Biochemist: The target is a bacterial HEPN domain-containing protein: MESIVRQRVRTFWGKSEERLRAARLLLQQGFYEEAVSVSYYATLWAARALLLTEGAEPRTHEGVRTMLGLYFIRTGRLPQEVGKLFTRRLDDRMSADYSDVNFLSSEDAEEAIEQAERFLNAVRPLVEEYLKDTE

The starting binder is a nanobody: QVQLVESGGGLVQAGGSLRLSCAASGFTLDSAVAAWYRQAPGKEREWVAAINIPGIITRYADSVKGRFTISRDNAKNTVYLQMNSLKPEDTAVYYCNVISLRGDEPLPEYWGQGTQVTVSA

Predicted complex (target, then binder):
């Protein structure tokens, strides 16, 4: 009934939601660096799910950013602000990876999660519409 | 296949102690942060305690600080909650939560089925 591609889109989207839930738990538990990291992966899997609806499977995090821009931002299918959310999450993740000492506050983790939530909320309708269009 | 099983709950009088255990099977806890939550009837599930992967950093809700201690034993693939000086308001179902931070492959969170703790006056 459901095609292999649709099953993969559904799986990728599920991974994004699981990571967003985990990031919220990590924030509650006081593990702020972990919450920021996991919230980025929520945006990554959501973007990958969306790109797969167009048959695109970039192999790098920068490839995801580039293709999101080309397929959805420049075409007006998503607001420019959504592309900025992804870029900000990617940049923050890269900065945290290279820090010798990382003292993130609860406010930093809350902001990261909020931005991930906004990204998923913007992407969700497009993914849901793709999953609804075919039988 | 992957399971978290809580045990050690029961009925105890106020001022008493209980030790809860959360045993993992189907995966190892050495890559997961762990936490305990609890839910009293008619209330939302609330966070109680958390422990990081190395077991060096622990955090507690204000309502249990000084009375509860979370710990882990990776050799036994188990997380513990030592509950001392129990009060009737500690009565709840206690749930174990683990969040795996080992890459993108497994689900990032798992929950146990819960164990009942009842503290009588």
């Amino acid at each position: 009934m459901e095609s292999i591609v649709r099953q993969r889109v559904r799986t990728f989207w599920g991974k994004s939601e699981e990571r967003l839930r985990a990031a919220r738990l990590l924030l509650q538990q006081g593990f702020y660096e972990e919450a920021v990291s996991v919230s980025y992966y929520a945006t990554l899997w959501a973007a990958r799910a969306l790109l797969l609806t167009e048959g695109a499977e970039p192999r790098t995090h920068e490839g995801v950013r580039t293709m999101l821009g080309l397929y959805f931002i420049r075409t007006g299918r998503l607001p420019q602000e959504v592309g900025k959310l992804f870029t900000r999450r990617l940049d923050d993740r890269m900065s945290a990876d290279y820090s010798d000492v990382n003292f993130l506050s609860s406010e930093d983790a809350e902001e990261a999660i909020e931005q991930a939530e906004r990204f998923l909320n913007a992407v969700r309708p497009l993914v849901e519409e793709y999953l609804k269009d075919t039988e | 296949q992957v399971q978290l099983v809580e045990s050690g709950g029961g009925l105890v009088q106020a001022g008493g102690s209980l030790r809860l255990s959360c045993a993992a099977s189907g995966f190892t806890l050495d890559s997961a942060v762990a936490a305990w939550y609890r839910q009293a009837p008619g209330k939302e599930r609330e966070w109680v305690a958390a422990i990081n992967i190395p077991g060096i950093i622990t955090r507690y809700a204000d309502s249990v600080k000084g009375r509860f201690t979370i710990s882990r034993d990776n050799a036994k693939n188990t997380v513990y909650l030592q509950m001392n000086s129990l009060k009737p308001e500690d009565t709840a179902v206690y749930y174990c939560n683990v969040i795996s931070l080992r890459g993108d492959e497994p689900l990032p969170e798992y929950w146990g089925q819960g164990t009942q703790v009842t503290v009588s006056a």

Where does it sit?

Structural biologist: Against a target helix carrying E18 through Q29, the loop at G30 and F31, and nearby E34. Numbering is sequential along each chain, not by an antibody scheme. All structures and binding effects here are computed, not measured. Each design modifies the template, the best design so far.

Biochemist: P108T replaces a CDR3 proline resting against target E18, R19 and A22. Is that a better binder?

Structural biologist: No, it is predicted to be far poorer. Threonine makes no lasting target contact, and the proline ring may have helped shape the loop.

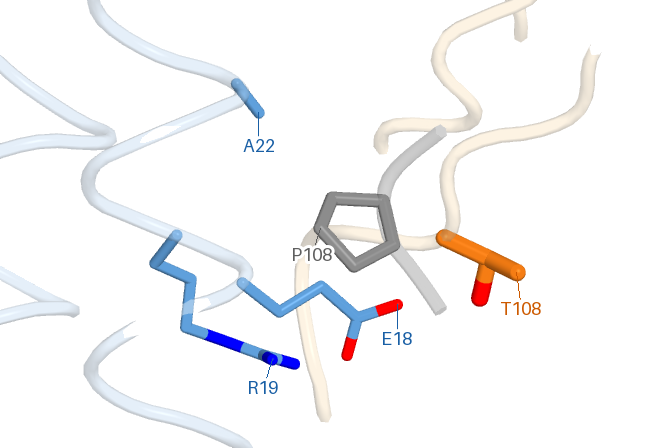
P108T beside target E18, R19 and A22, with the old side chain gray, the new one orange and target residues blue. Dashes in these pictures mark polar contacts in a single prediction; the description keeps to bonds found in a majority of the models.

Biochemist: Take A32S, L107A and E109I together. Binder A32 has no steady contact, L107 touches target E18, and E109 forms a salt bridge with target R21. True or false: this design outperforms the template.

Structural biologist: True, by prediction, and it becomes the template. Binder A107 meets target R19, while I109 lies against target E18, R21, A22 and L25, its backbone hydrogen-bonding to E18. Binder S32 stays unengaged, and P108 loses most of its packing. Covering nonpolar helix surface may outweigh the salt bridge, but no single substitution can take the credit.

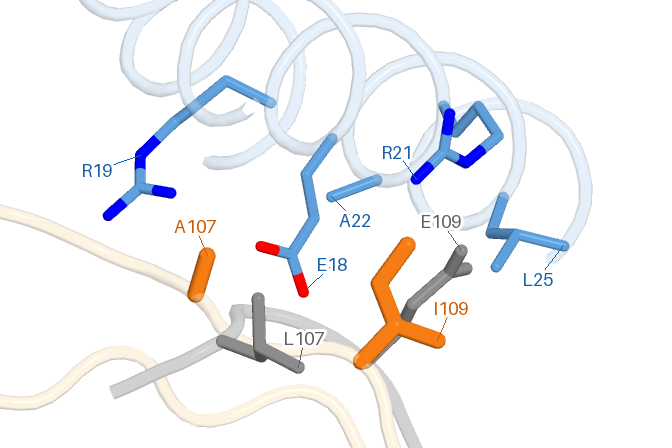
E109I and L107A with target E18, R19, R21, A22 and L25.

Biochemist: In CDR2, A50 nestles against target Q29 and F31. What would you anticipate from A50V?

Structural biologist: A steep predicted decline. The binder can no longer be placed reliably, suggesting there is no room for valine's branch.

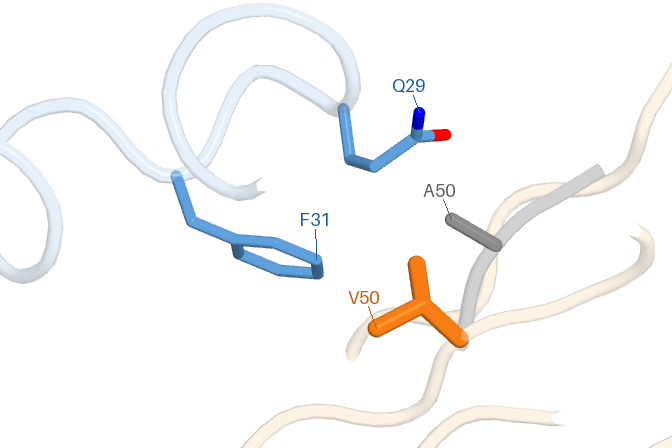
A50V with target Q29 and F31.

Biochemist: In CDR3, I99 contacts target L25 and L26. Could I99Q cost some grip?

Structural biologist: Yes, the modelled grip loosens greatly, with no dependable bound arrangement. A polar amide probably suits those leucines poorly.

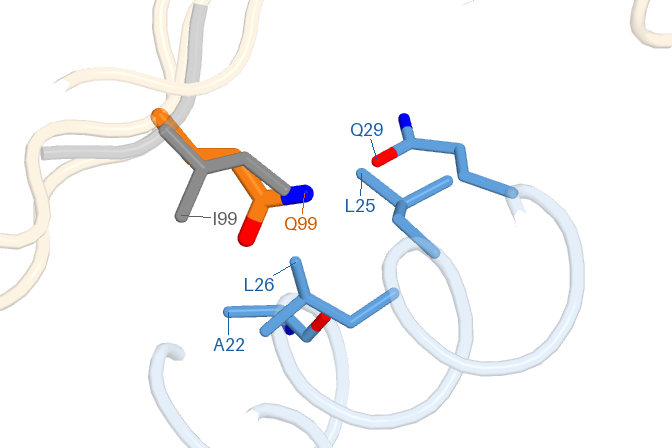
I99Q with target A22, L25, L26 and Q29.

Biochemist: Binder A35 touches target Q29, N52 touches target F31, and R59 now only grazes target Q29, G30 and Y32. Does combining A35T, N52Y and R59A compromise binding?

Structural biologist: Yes, severely in the prediction. No trustworthy complex emerges, so the contacts cannot assign blame.

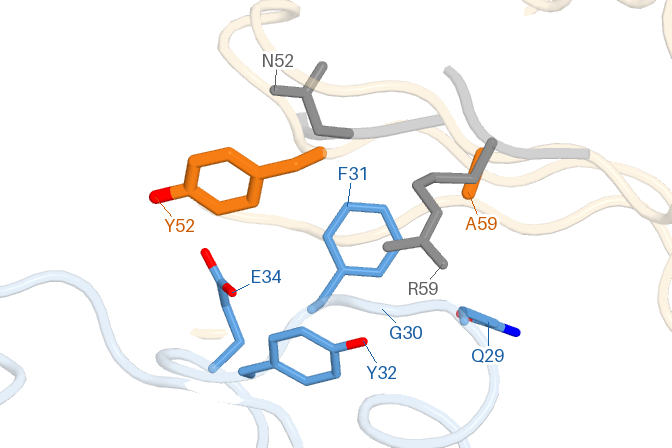
R59A and N52Y with target Q29, G30, F31, Y32 and E34.

Biochemist: What's the likely effect of A35T, N52M and L101Q, at positions touching target Q29, F31 and E34 respectively?

Structural biologist: A large computed loss. The binder's placement is again uncertain. This design shares A35T with the previous one, but neither isolates it.

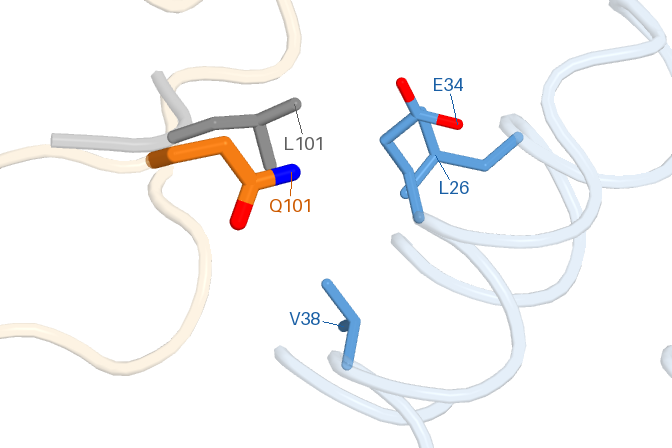
L101Q, with the variant laid onto the template's pose, near target L26, E34 and V38.

Biochemist: In CDR2, I51 just brushes target F31. Is the I51L version a better binder?

Structural biologist: No, they are predicted to be on par, so the template stays. Leucine is equally peripheral, and contacts gained and lost elsewhere may cancel.

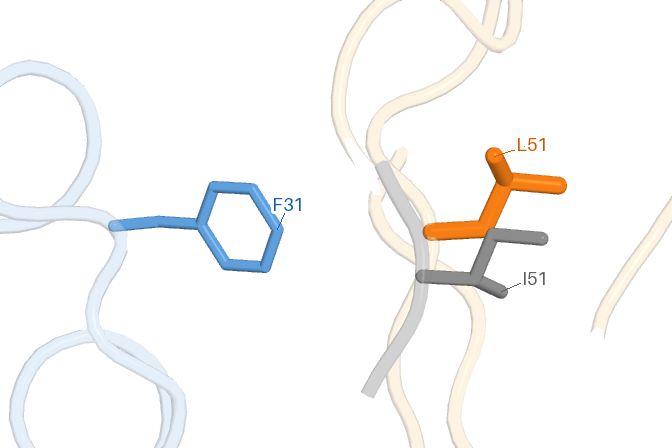
I51L with target F31.

Biochemist: In CDR3, N97 hydrogen-bonds to target Q29. True or false: N97H outperforms the template.

Structural biologist: False, it is expected to underperform badly. Histidine only skims target L25 and Q29 without that bond, and binder W111 loses contact with L25. The ring probably fits poorly here.

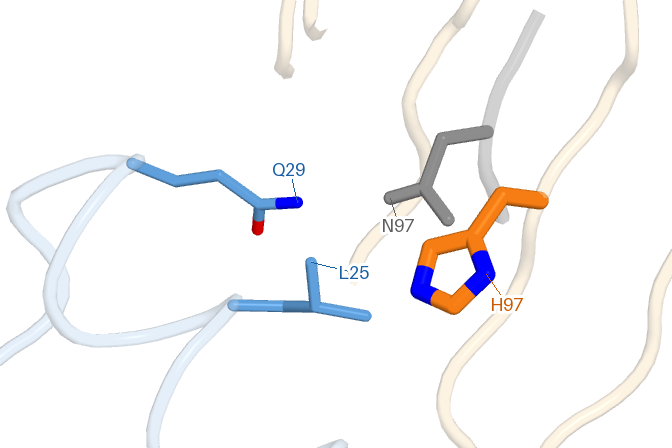
N97H with target L25 and Q29.

Biochemist: What would you anticipate from A35T alone, where the CDR1 alanine sits against target Q29?

Structural biologist: A predicted decline. Threonine hardly touches Q29. Despite gains elsewhere, binder Y37 loses its hydrogen bond and packing with target Q28, and binder A50 leaves Q29. The extra bulk seems to unsettle a close fit.

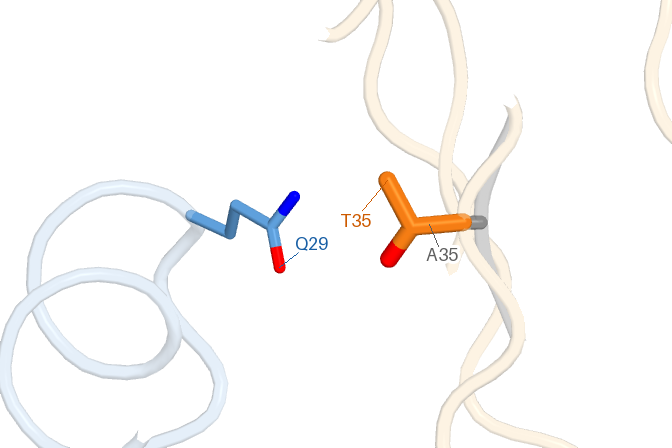
A35T near target Q29, with the old binder laid onto the new pose.

Biochemist: N97Q lengthens the side chain that hydrogen-bonds to target Q29. Could that weaken the grip?

Structural biologist: Yes, the computed grip is far looser. The bond survives, but binder A35 loses packing with target Q29, as do binder Y37 and W47 with target Q28. The added length may push these neighbours away.

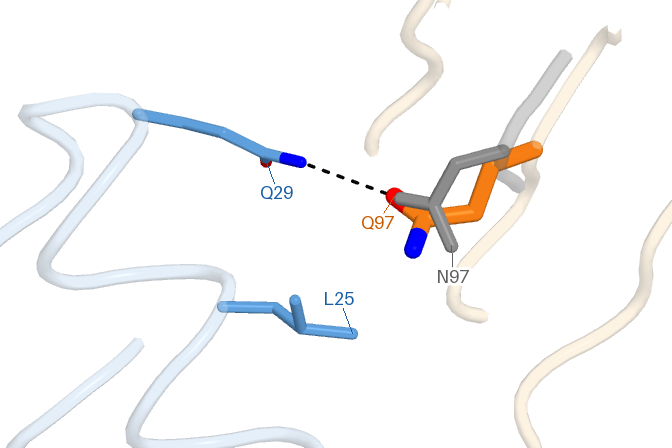
N97Q with target L25 and Q29.

Biochemist: In this template, binder P108 only grazes target E18. Does P108E compromise binding?

Structural biologist: No, it is a predicted improvement and is carried forward. Glutamate merely brushes target E18 and R19, but binder A107 gains a backbone hydrogen bond to R19 and packing with target V38. The benefit looks indirect, through how the loop settles, so proline is not essential here.

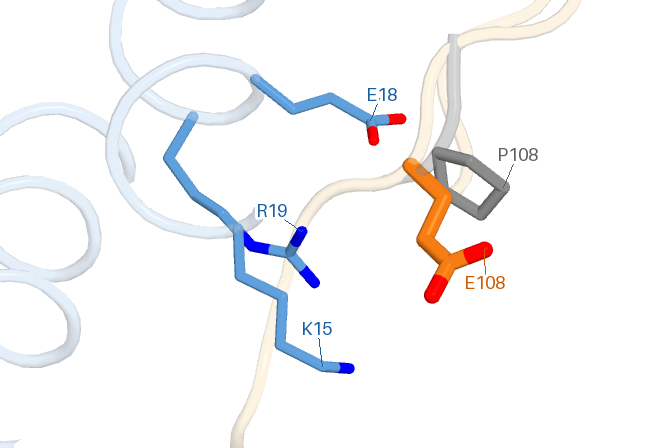
P108E with target K15, E18 and R19.

Biochemist: Binder V33 rests on target F31, which I51 brushes, and L101 meets target E34. What's the likely effect of V33I, I51L and L101V?

Structural biologist: A large predicted loss. Binder I33 and V101 keep those contacts and add target L26, while L51 stays marginal. Binder A107 loses its backbone bond to target R19, which may matter, though the responsible substitution is unclear.

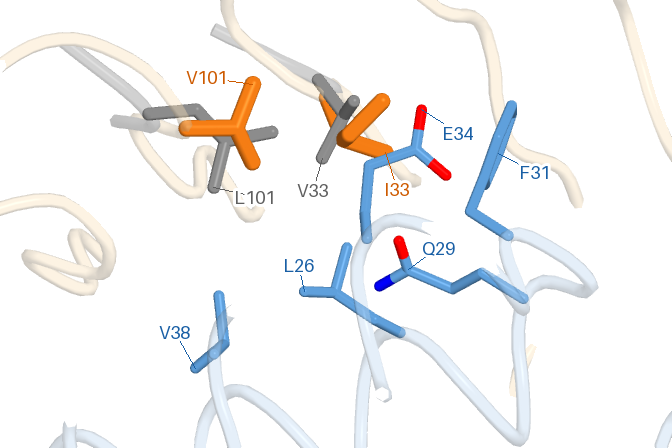
V33I and L101V with target L26, Q29, F31, E34 and V38.

Biochemist: I99T shrinks the side chain lying on target L25 and L26. Does that make a better binder?

Structural biologist: No, a poorer one by computation. Threonine scarcely reaches target A22 and L25. Together with I99Q, this suggests the patch needs nonpolar cover.

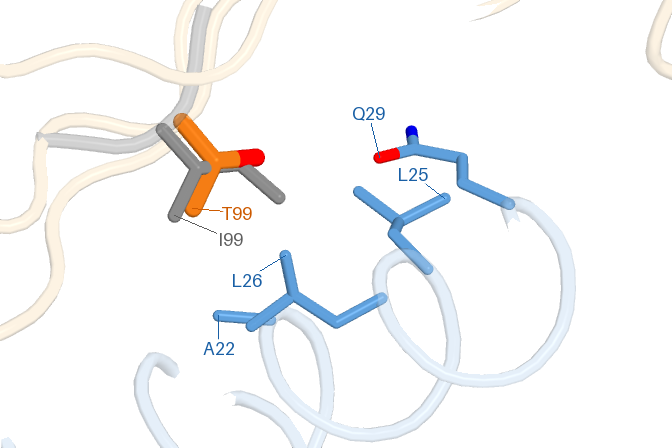
I99T with target A22, L25, L26 and Q29.

Biochemist: Consider I99F, P106F and I109V. Binder I99 covers target L25 and L26, while P106 touches target Y41 and bonds through its backbone to target R19. Binder I109 spans target E18, R21, A22 and L25. True or false: this design outperforms the template.

Structural biologist: False, it is predicted to fall far short, with no reliable placement. The aromatic rings may crowd the interface, or valine may cover too little, but the effects cannot be separated.

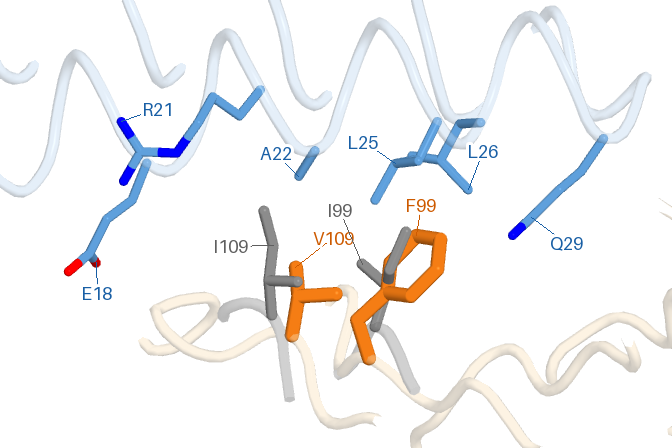
I109V and I99F with target E18, R21, A22, L25, L26 and Q29.

Biochemist: In CDR2, R59 currently hydrogen-bonds to the backbone of target G30. What would you anticipate from R59A alone?

Structural biologist: A sharp modelled decline. Alanine only grazes target Q29, and binder E105 loses a backbone bond to target R19. Arginine's long, hydrogen-donating side chain probably secures the target loop.

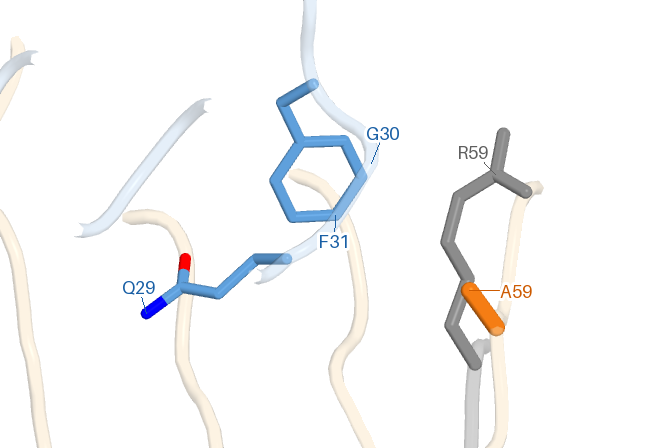
R59A with target Q29, G30 and F31.

Biochemist: Binder A107 touches target V38 and bonds through its backbone to target R19. Could A107I cost some grip?

Structural biologist: Yes, a great deal in the prediction. Isoleucine touches both residues but loses the bond, and binder P106 loses its hold on target R19 and Y41. Bulk may displace the loop.

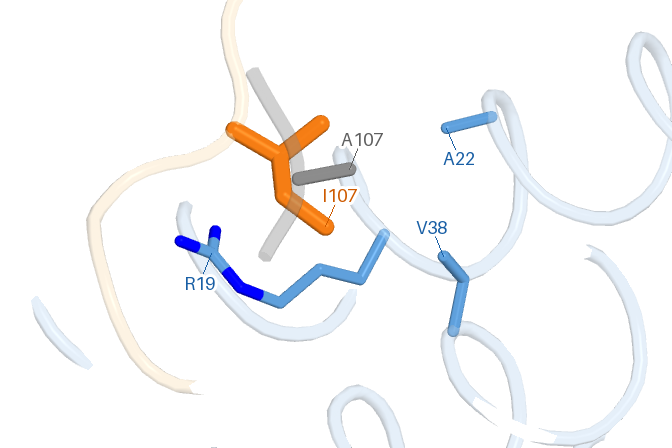
A107I with target R19, A22 and V38.

Biochemist: A107L restores the original leucine in place of that alanine at target R19 and V38. Does it compromise binding?

Structural biologist: Yes, predicted binding is far weaker. Leucine reaches target E18, R19, A22 and V38, yet the same backbone bonds and packing with target Y41 disappear. A small residue apparently lets the main chain approach, which matters more than broad side-chain contact.

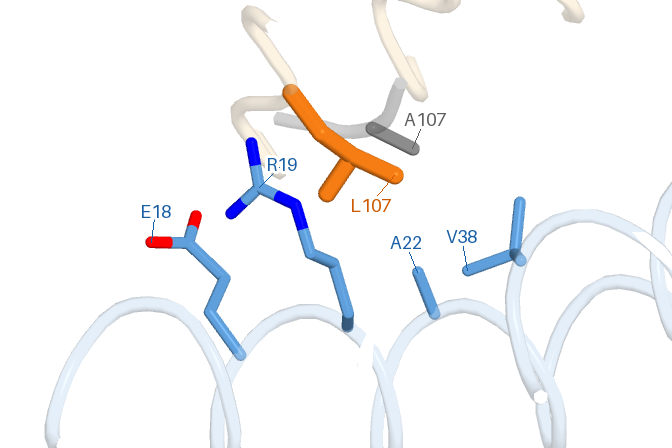
A107L with target E18, R19, A22 and V38.

Biochemist: In CDR3, D104 makes only glancing contact with target Y41. What's the likely effect of D104L?

Structural biologist: A predicted gain, and it becomes the template. The backbone of L104 hydrogen-bonds to Y41 and binder E105 settles against that ring, though binder P106 loses its bond to target R19. Since the new bond uses the backbone, leucine may act by repositioning the loop.

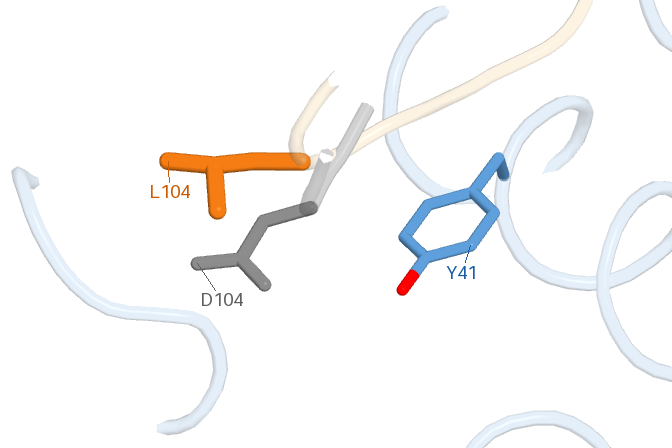
D104L with target Y41.

Biochemist: Which design is best overall?

Structural biologist: The one carrying A32S, D104L, L107A, P108E and E109I. Its interface is confidently modelled, and it is predicted to bind far better than the start: QVQLVESGGGLVQAGGSLRLSCAASGFTLDSSVAAWYRQAPGKEREWVAAINIPGIITRYADSVKGRFTISRDNAKNTVYLQMNSLKPEDTAVYYCNVISLRGLEPAEIYWGQGTQVTVSA

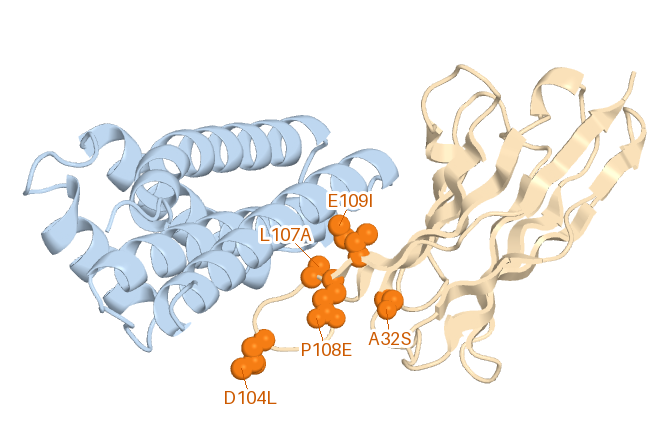
The final complex, with the target pale blue, the binder pale orange and side chains differing from the start as orange spheres.

Biochemist: So what does this target want from a binder?

Structural biologist: The predictions favor a close fit around target Q28 through F31. On the binder, that means small A35 and A50, the short amide of N97, framework aromatics Y37 and W47, and R59 reaching the target backbone. Along the target helix, they favor aliphatic cover from binder I99 and I109, although I109 is never tested alone.

In CDR3, they favor L104, small A107 and E108, in a loop making backbone bonds to target R19 and Y41. There, binder E105 also forms a salt bridge with target R48 and a hydrogen bond to target H61.

They argue against enlarging binder positions 35, 50, 97 or 107, making 99 polar, trimming 59 to alanine or, at least in the starting loop, putting threonine at 108. Extra side-chain contact appears a poor trade when it costs the backbone bond at 107.